Substitutions in a minibinder against zeta toxin

The starting design was a 66-residue helical minibinder that sat with its second and third helices against zeta toxin from Eubacteriales, or possibly one domain of that protein. All structures and effects on binding were predicted by computation, and none was measured.

Target sequence: MQTIYIMVGVPGAGKTTFAKKYLSHAVYLGTDNIRKELYGRELTLRGRKRVRRILYDRMKEALSTGNDIVIDCTNITRRRRKALLDKLPSGIRAAAIYLDTPLMTALKNNRRRKRHVPMIGICMMYQTLSEPSETEGFAKIYKIHGDMEEKHIMKQLYRYRKETY

Starting binder: SKKAEEFFSEVKKLKEEYEKKLKKDPNSKKIEDRLMVFEIVLDTLPDDTDEIIEKIAKLFKEYEKQ

Folding the sequences together gives this model.
């Protein structure tokens, strides 16, 4: 069964690293890459509607090929997650990957990036973040802590994929 | 709520003002950072309770003083 993985976390939470390391089988779709393509900058919020439209178009294309997909966006509100989930055809299973990263860790990680979000923006996002819930329509929610061992993470992800194939 | 709508309206006005400032000073990191914060507020707050909105507004006012 085809799965879409929706990353959930503030800037600096480790979403991109997690997706590249543990979800390498999935087609990667990230809004920062789209912004870089359109505007030459990963960290501009210009053209939010245009960026989202492109994301949805690429998601539809990737779904049509039968691949798993990972959506690397902050996805911190139920409204944003609903916007993604409402666009899924029947037969697509959604899983949330919630990176429960402490605020101070996210702030430190963000500061180490080549381009970074203003710290106050991350604080605002952290205050706004709504933990994903099965009532939103996720078939599975993975809550990832920064101190989890790699073997444990891989076991949980492998077990889930096995049960649905 | 009416209080949340008033806050959004004020942030929208600030965004428009700073977009004009950016045209006059297109390399200003300070202006770009402020616009990014305004966009974050406008993108995230429509879903939130009045309690969360009050917390965000307090953070925003402290940021605006800088």
């Amino acid at each position: 069964m085809q799965t879409i993985y929706i990353m959930v976390g503030v800037p600096g939470a480790g979403k991109t690293t997690f997706a590249k390391k543990y979800l390498s089988h999935a087609v990667y779709l990230g809004t920062d890459n789209i912004r870089k393509e359109l505007y030459g900058r990963e960290l501009t919020l210009r053209g939010r509607k245009r960026v989202r439209r492109i994301l949805y178009d690429r998601m539809k294309e990737a779904l049509s090929t039968g691949n798993d997909i990972v959506i690397d966006c902050t996805n911190i509100t139920r409204r944003r997650r609903k916007a993604l989930l409402d666009k899924l055809p029947s037969g697509i299973r959604a899983a949330a990957i919630y990176l429960d990263t402490p605020l101070m860790t996210a702030l430190k990680n963000n500061r180490r990036r080549k381009r970074h979000v203003p710290m106050i923006g991350i604080c605002m996002m952290y205050q706004t973040l709504s933990e994903p819930s099965e009532t939103e329509g996720f078939a599975k929610i993975y809550k990832i802590h920064g101190d989890m061992e790699e073997k444990h993470i891989m076991k949980q992800l492998y077990r889930y994929r096995k049960e649905t194939y | 709520s009416k209080k949340a709508e008033e806050f959004f309206s004020e942030v929208k006005k600030l965004k428009e003002e700073y977009e004009k400032k950016l045209k006059k000073d297109p390399n200003s990191k300070k202006i770009e950072d402020r616009l990014m914060v305004f966009e974050i507020v406008l993108d995230t707050l429509p879903d939130d309770t009045d309690e969360i909105i009050e917390k965000i507004a307090k953070l925003f006012k402290e940021y605006e003083k800088q």

Binder helix 2 laid Met36, Val37, Ile40, Val41 and Thr44 along a largely nonpolar target surface, running from Leu43 and Leu45 past Val117 and Pro118 to a helix bearing Ile120, Met124, Met125 and Thr128. Binder helix 3 met the same target helix with Ile56, Leu59, Phe60 and Tyr63. Salt bridges bordered this patch: binder Glu32 paired with target Arg41, binder Glu39 with target Arg48, binder Asp47 with target Arg79, and binder Asp43 with target Arg48, Arg52 and Arg80.

Each variant was built on, and compared with, the best design so far, called the template. All substitutions were in the binder.

1. With isoleucine in place of Val41, the binder's predicted hold on the target stayed about the same. Both side chains reached from helix 2 to target Met124, and the extra methyl group found no new partner. The starting design remained the template.

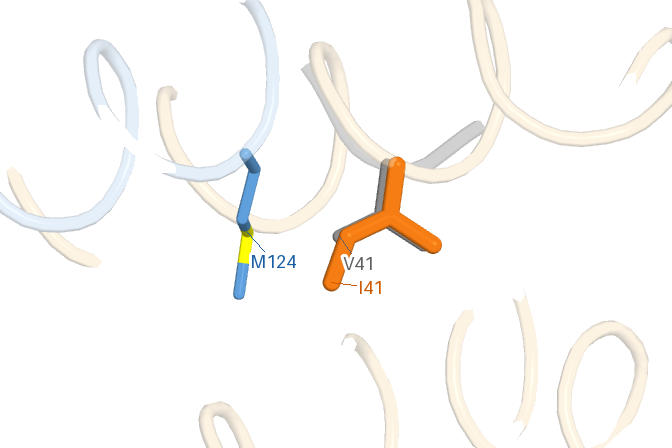
Isoleucine in place of Val41 beside target Met124, with the old side chain in gray, the new one in orange and the target in blue. Only one of the repeated predictions is pictured each time, with dashes for its possible hydrogen bonds; the discussion ignores those that don't recur across predictions.

2. Tyrosine in place of Met36, leucine in place of Thr44 and threonine in place of Ile52 rendered the binder more potent in predicted binding. Tyr36 kept target Leu45, Val117 and Pro118 but lost target Leu43. Leu44 extended a contact with target Thr128 to Met124 and Met125, plausibly burying more nonpolar surface, while Thr52 on helix 3 settled against target Thr128. Binder Leu59 also reached target Cys123, and binder Lys15 no longer lay near the like charge of target Arg48. No substitution could be credited separately, and all three entered the template.

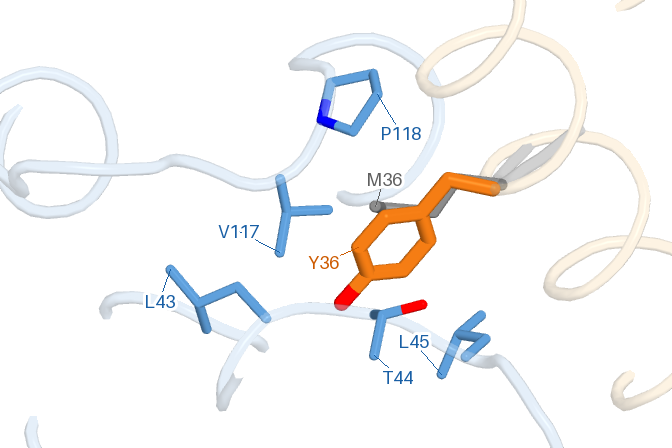
Tyrosine in place of Met36, with target Leu43, Thr44, Leu45, Val117 and Pro118.

3. When histidine was introduced in place of Phe60, the binder became a looser predicted partner. The new ring still met target Met124 from helix 3. Despite some gains elsewhere, binder Val37, Leu44 and Leu59 lost target Ile120, Met124 and Cys123, respectively. A smaller, more polar ring may have unsettled this hydrophobic cluster. Phe60 was retained.

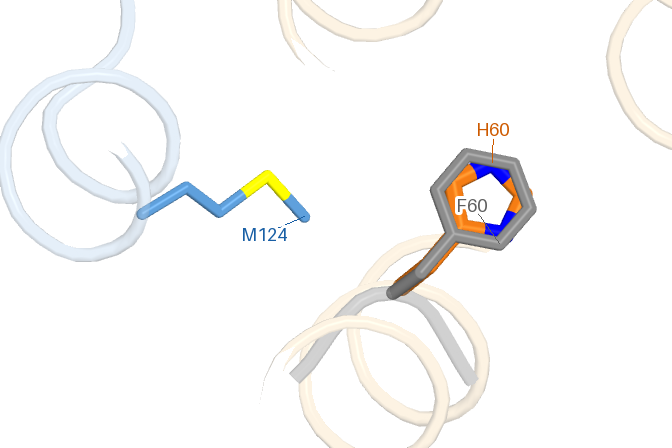
Histidine in place of Phe60, with target Met124.

4. The variant with aspartate in place of Asn27, glutamine in place of Glu32 and leucine in place of Asp48 performed on par with the template in predicted binding. Loop position 27 had no lasting target contact with either residue, and loop position 48 touched target Thr128 with both. Gln32 gave up the salt bridge to target Arg41, suggesting that this pair contributed little. The template was unchanged.

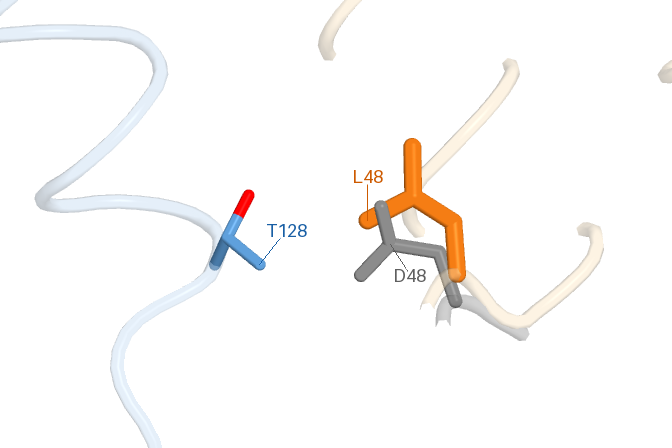
Leucine in place of Asp48, with target Thr128.

5. Methionine in place of Leu59 amounted to a neutral substitution for predicted binding. The more flexible side chain covered the same target residues, Ile120, Cys123 and Met124, while binder Asp43 lost some packing against target Arg48. It was not adopted.

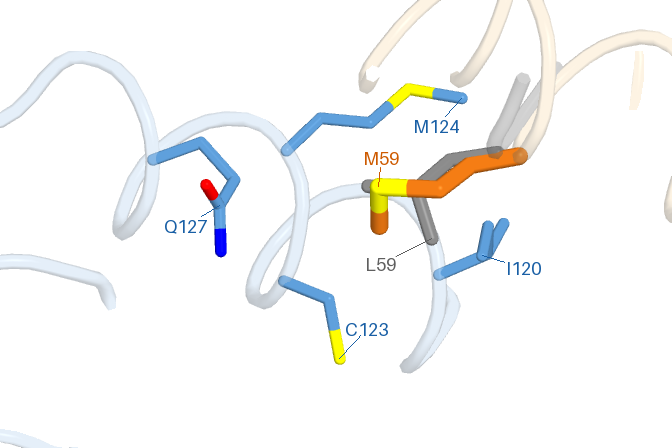
Methionine in place of Leu59, with target Ile120, Cys123, Met124 and Gln127.

6. With valine in place of Glu32, histidine in place of Tyr36, leucine in place of Ile40 and leucine in place of Asp47, the predicted hold loosened greatly. His36 kept only target Pro118, although Leu40 picked up target Leu45. Leu47 could form neither the hydrogen bond to target Thr77 nor the salt bridge to target Arg79, and bridges to target Arg41, Arg48 and Arg52 also disappeared. Helix 2 had lost packing and charge pairing together, so no single cause could be assigned. The template stood.

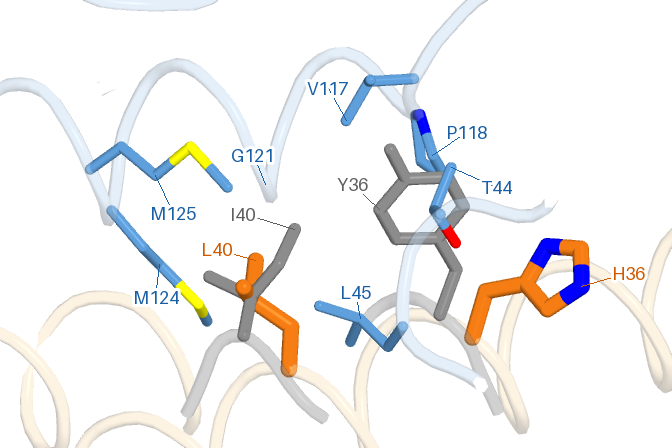
Leucine in place of Ile40 and histidine in place of Tyr36, with target residues including Leu45, Pro118, Gly121 and Met125.

7. Isoleucine in place of Val41, leucine in place of Asp48, glutamate in place of Asp50 and methionine in place of Leu59 rendered predicted binding stronger. Positions 41, 48 and 59 kept their target partners, and position 50 on helix 3 still had no persistent one, so the contacts did not explain the gain. Ile41, Leu48 and Met59 had each appeared in neutral variants; small effects may have added up, or Glu50 may have helped indirectly. All four entered the template.

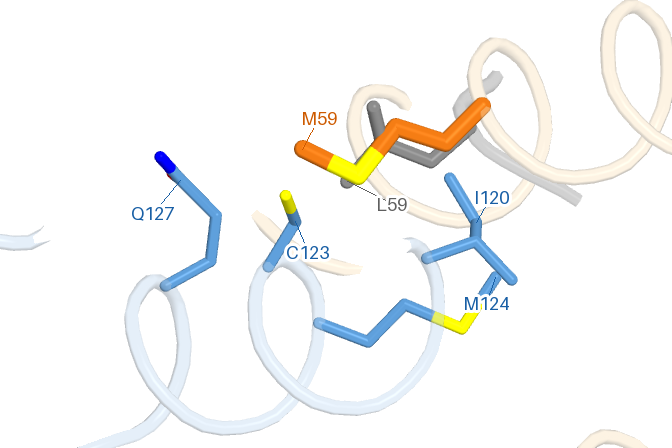
Methionine in place of Leu59, shown against target Ile120, Cys123, Met124 and Gln127.

8. When asparagine was introduced in place of Ser28, the binder was predicted to be an essentially unchanged partner. Neither small polar residue engaged the target consistently from this loop. Ser28 stayed.

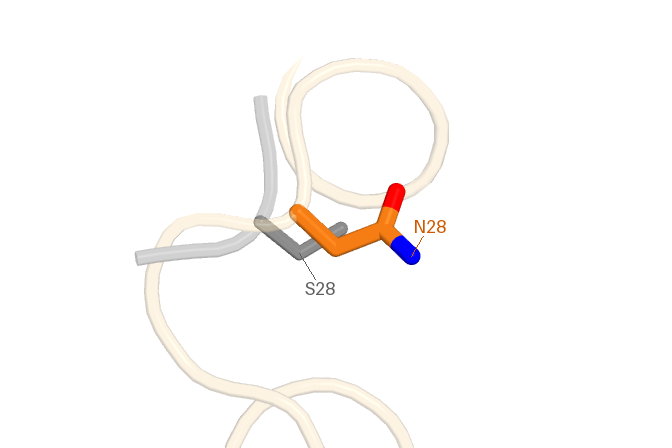
Asparagine in place of Ser28, with no target residue near enough to draw.

9. The variant with isoleucine in place of Leu35, phenylalanine in place of Tyr36, glutamine in place of Leu48 and histidine in place of Ile56 performed far worse than the template in predicted binding. New contacts did form: Ile35 met target Leu45, His56 hydrogen-bonded to target Gln127, and binder Lys29 and Glu32 reached target Arg115. Gln48 still touched target Thr128. However, Phe36 traded target Leu43 and Leu45 for Met125, binder Val37 and Leu44 left target Met124, and binder Asp43 lost target Arg52. Gains at the rim apparently could not offset these losses, and nothing was kept.

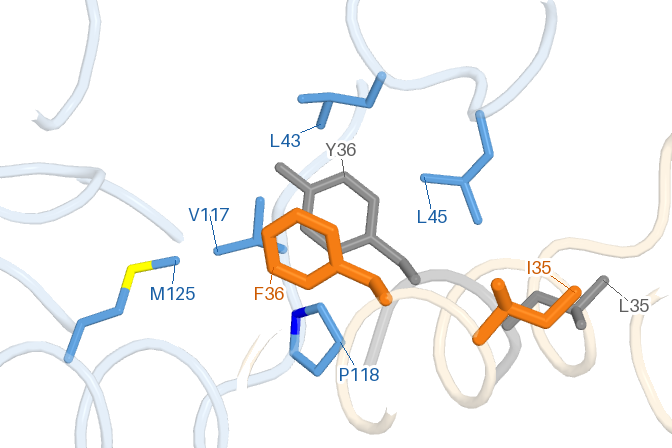
Phenylalanine in place of Tyr36 and isoleucine in place of Leu35, with target Leu43, Leu45, Val117, Pro118 and Met125.

10. Lysine in place of Glu16, asparagine in place of Ser28 and glutamine in place of Glu32 amounted to a neutral change in predicted binding. Positions 16, on helix 1, and 28 stayed out of regular contact. Gln32 only grazed target Arg41, again suggesting a dispensable salt bridge. The template was unchanged.

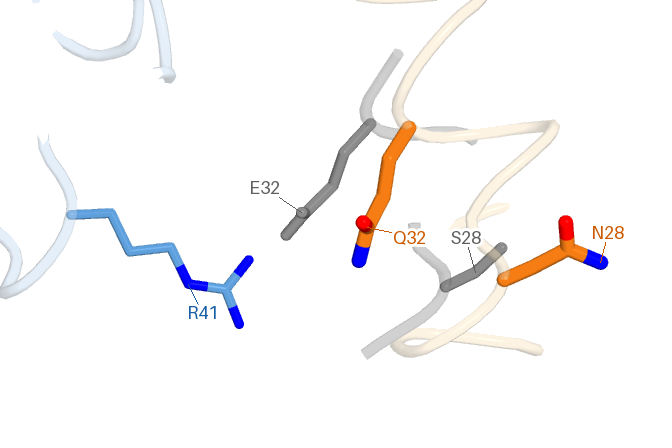
Glutamine in place of Glu32 and asparagine in place of Ser28, with target Arg41.

11. With arginine in place of Leu35, alanine in place of Asp43, tyrosine in place of Asp47 and arginine in place of Tyr63, the predicted hold loosened sharply. The binder could not be placed reliably, so its new contacts were unknown. The two aspartates had paired with target Arg48, Arg52, Arg79 and Arg80, and Tyr63 had covered target Ile120. Removing acids while adding positive charges probably suited this arginine-rich site poorly. The variant was dropped.

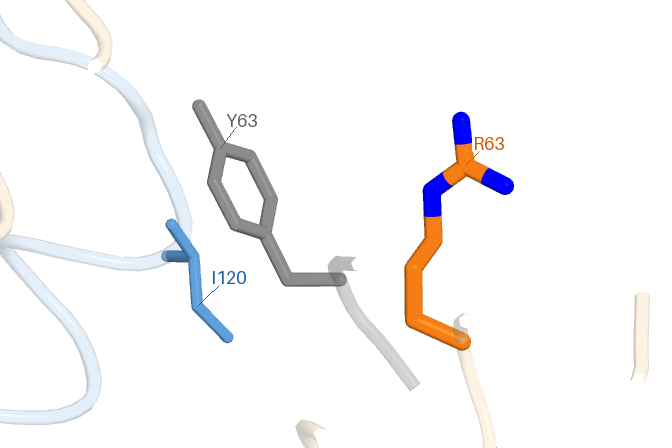
Arginine in place of Tyr63 near target Ile120, with the variant overlaid on the template's pose.

12. Aspartate in place of Pro46 rendered the binder less potent in predicted binding. Asp46 added a salt bridge to target Arg79, which the proline had simply rested against, and binder Asp43 gained a backbone hydrogen bond with target Arg80. Binder Leu44, however, lost target Met124 and Met125. Proline may have shaped the end of helix 2 so as to keep that leucine seated. Pro46 was retained.

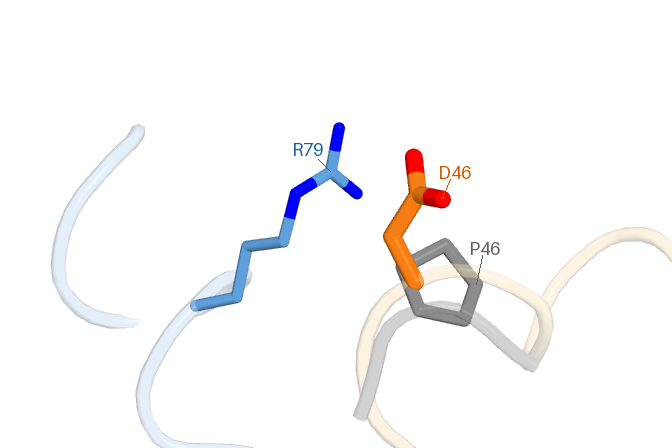
Aspartate in place of Pro46, with target Arg79.

13. When arginine was introduced in place of Leu35, lysine in place of Glu39 and tryptophan in place of Tyr63, the binder became a much looser predicted partner. Arg35 found no stable contact, and Trp63 lay on target Ile120 as tyrosine had. Lys39 put a positive charge beside target Arg48, where there had been a salt bridge. Binder Asp43 also lost target Arg52, and binder Tyr36 lost target Val117. Repulsion was a likely contributor, though it was not tested alone. The template stood.

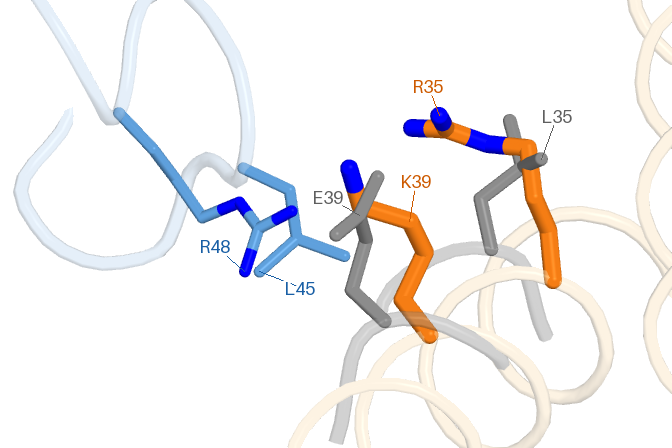
Lysine in place of Glu39 and arginine in place of Leu35, with target Leu45 and Arg48.

14. The variant with serine in place of Asp43, phenylalanine in place of Leu44, isoleucine in place of Leu48 and tryptophan in place of Phe60 performed far worse in predicted binding. Ser43 offered only a hydrogen bond to target Arg80 where aspartate had bridged the arginine cluster, and bridges to target Arg41 and Arg79 were lost too. Phe44 kept the leucine's partners, while Ile48 and Trp60 made only glancing contact. Lost charge and added bulk could both have mattered. None was kept.

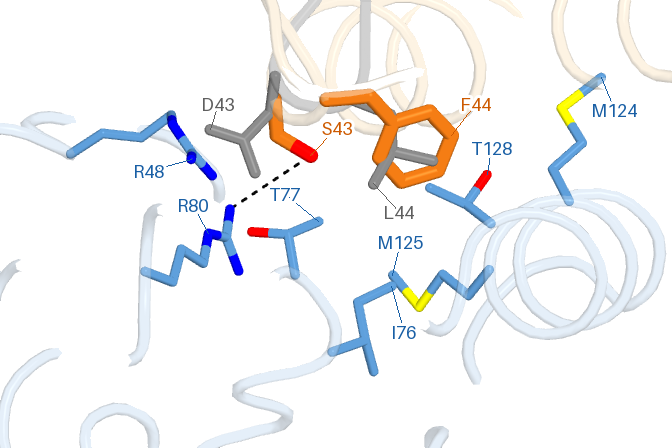
Phenylalanine in place of Leu44 and serine in place of Asp43, with target residues including Arg48, Arg80, Met124, Met125 and Thr128.

15. Leucine in place of Ile53 amounted to an upgrade in predicted binding. Neither residue had a sustained target contact, so the interface offered no direct explanation. Leucine generally favors helices more than isoleucine does and may have steadied helix 3. Leu53 entered the template.

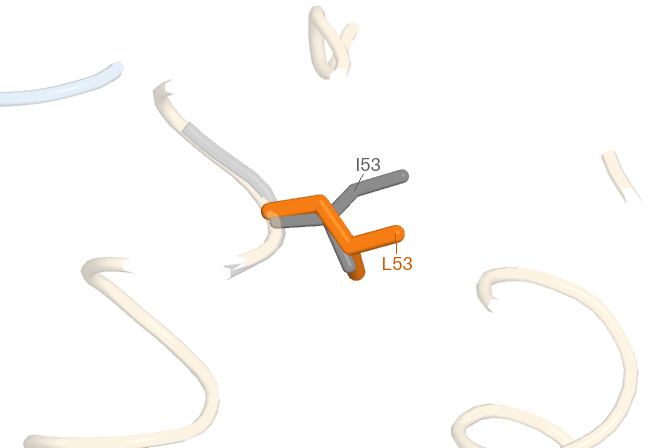
Leucine in place of Ile53, with no target residue near enough to draw.

16. With leucine in place of Glu32, the predicted hold stayed about the same. The salt bridge to target Arg41 gave way to contact with target Thr44, consistent with a tolerant position at the edge of the interface. Glu32 remained.

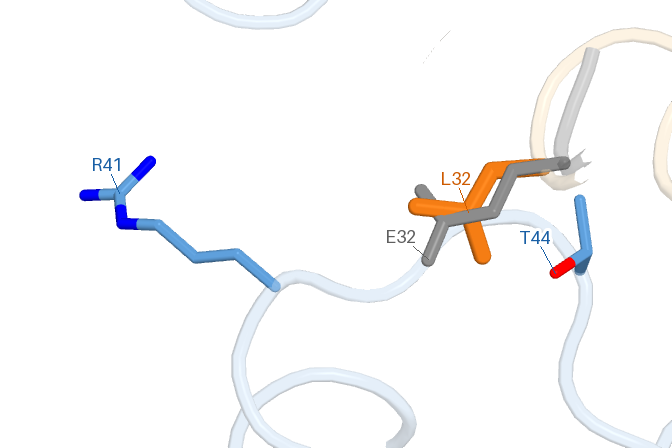
Leucine in place of Glu32, with target Arg41 and Thr44.

The best design overall was variant 15, which had a confidently modelled interface and was predicted to bind far better than the start. It carried Tyr36, Ile41, Leu44, Leu48, Glu50, Thr52, Leu53 and Met59.

Final binder: SKKAEEFFSEVKKLKEEYEKKLKKDPNSKKIEDRLYVFEIILDLLPDLTEETLEKIAKMFKEYEKQ

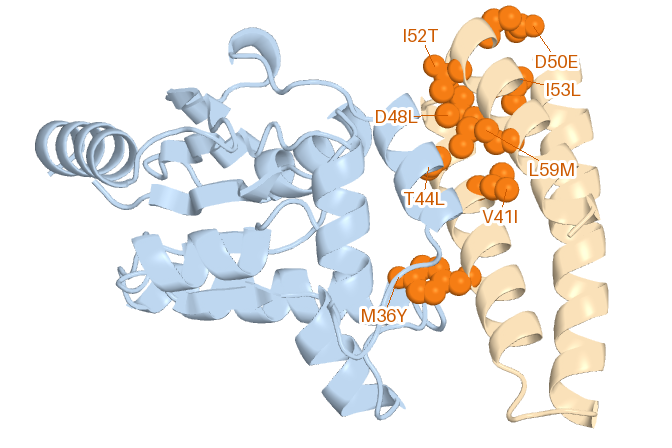
The final complex, with the target in pale blue, the binder in pale orange and side chains that differ from the start as orange spheres.

The predictions favored a continuous nonpolar binder face: Tyr36 against the target loops bearing Leu45 and Pro118, and Val37, Ile40, Ile41, Leu44, Ile56, Met59 and Tyr63 along the target helix around Met124. Single substitutions also supported phenylalanine over histidine at binder position 60, proline over aspartate at 46, and leucine over isoleucine at 53, outside the interface.

Beside that face, the predictions favored acids at binder positions 39, 43 and 47, facing the target's arginines. Asp43 and Asp47 held salt bridges in the final model, where Glu39 lay against target Leu45. Every variant that replaced one of these acids fared far worse, although each carried other substitutions too. Binder position 32, by contrast, tolerated glutamine or leucine. The changes to avoid, on these predictions, were removing or reversing negative charge near target Arg48, Arg52, Arg79 and Arg80, and gaining polar contacts at the expense of packing on target Met124.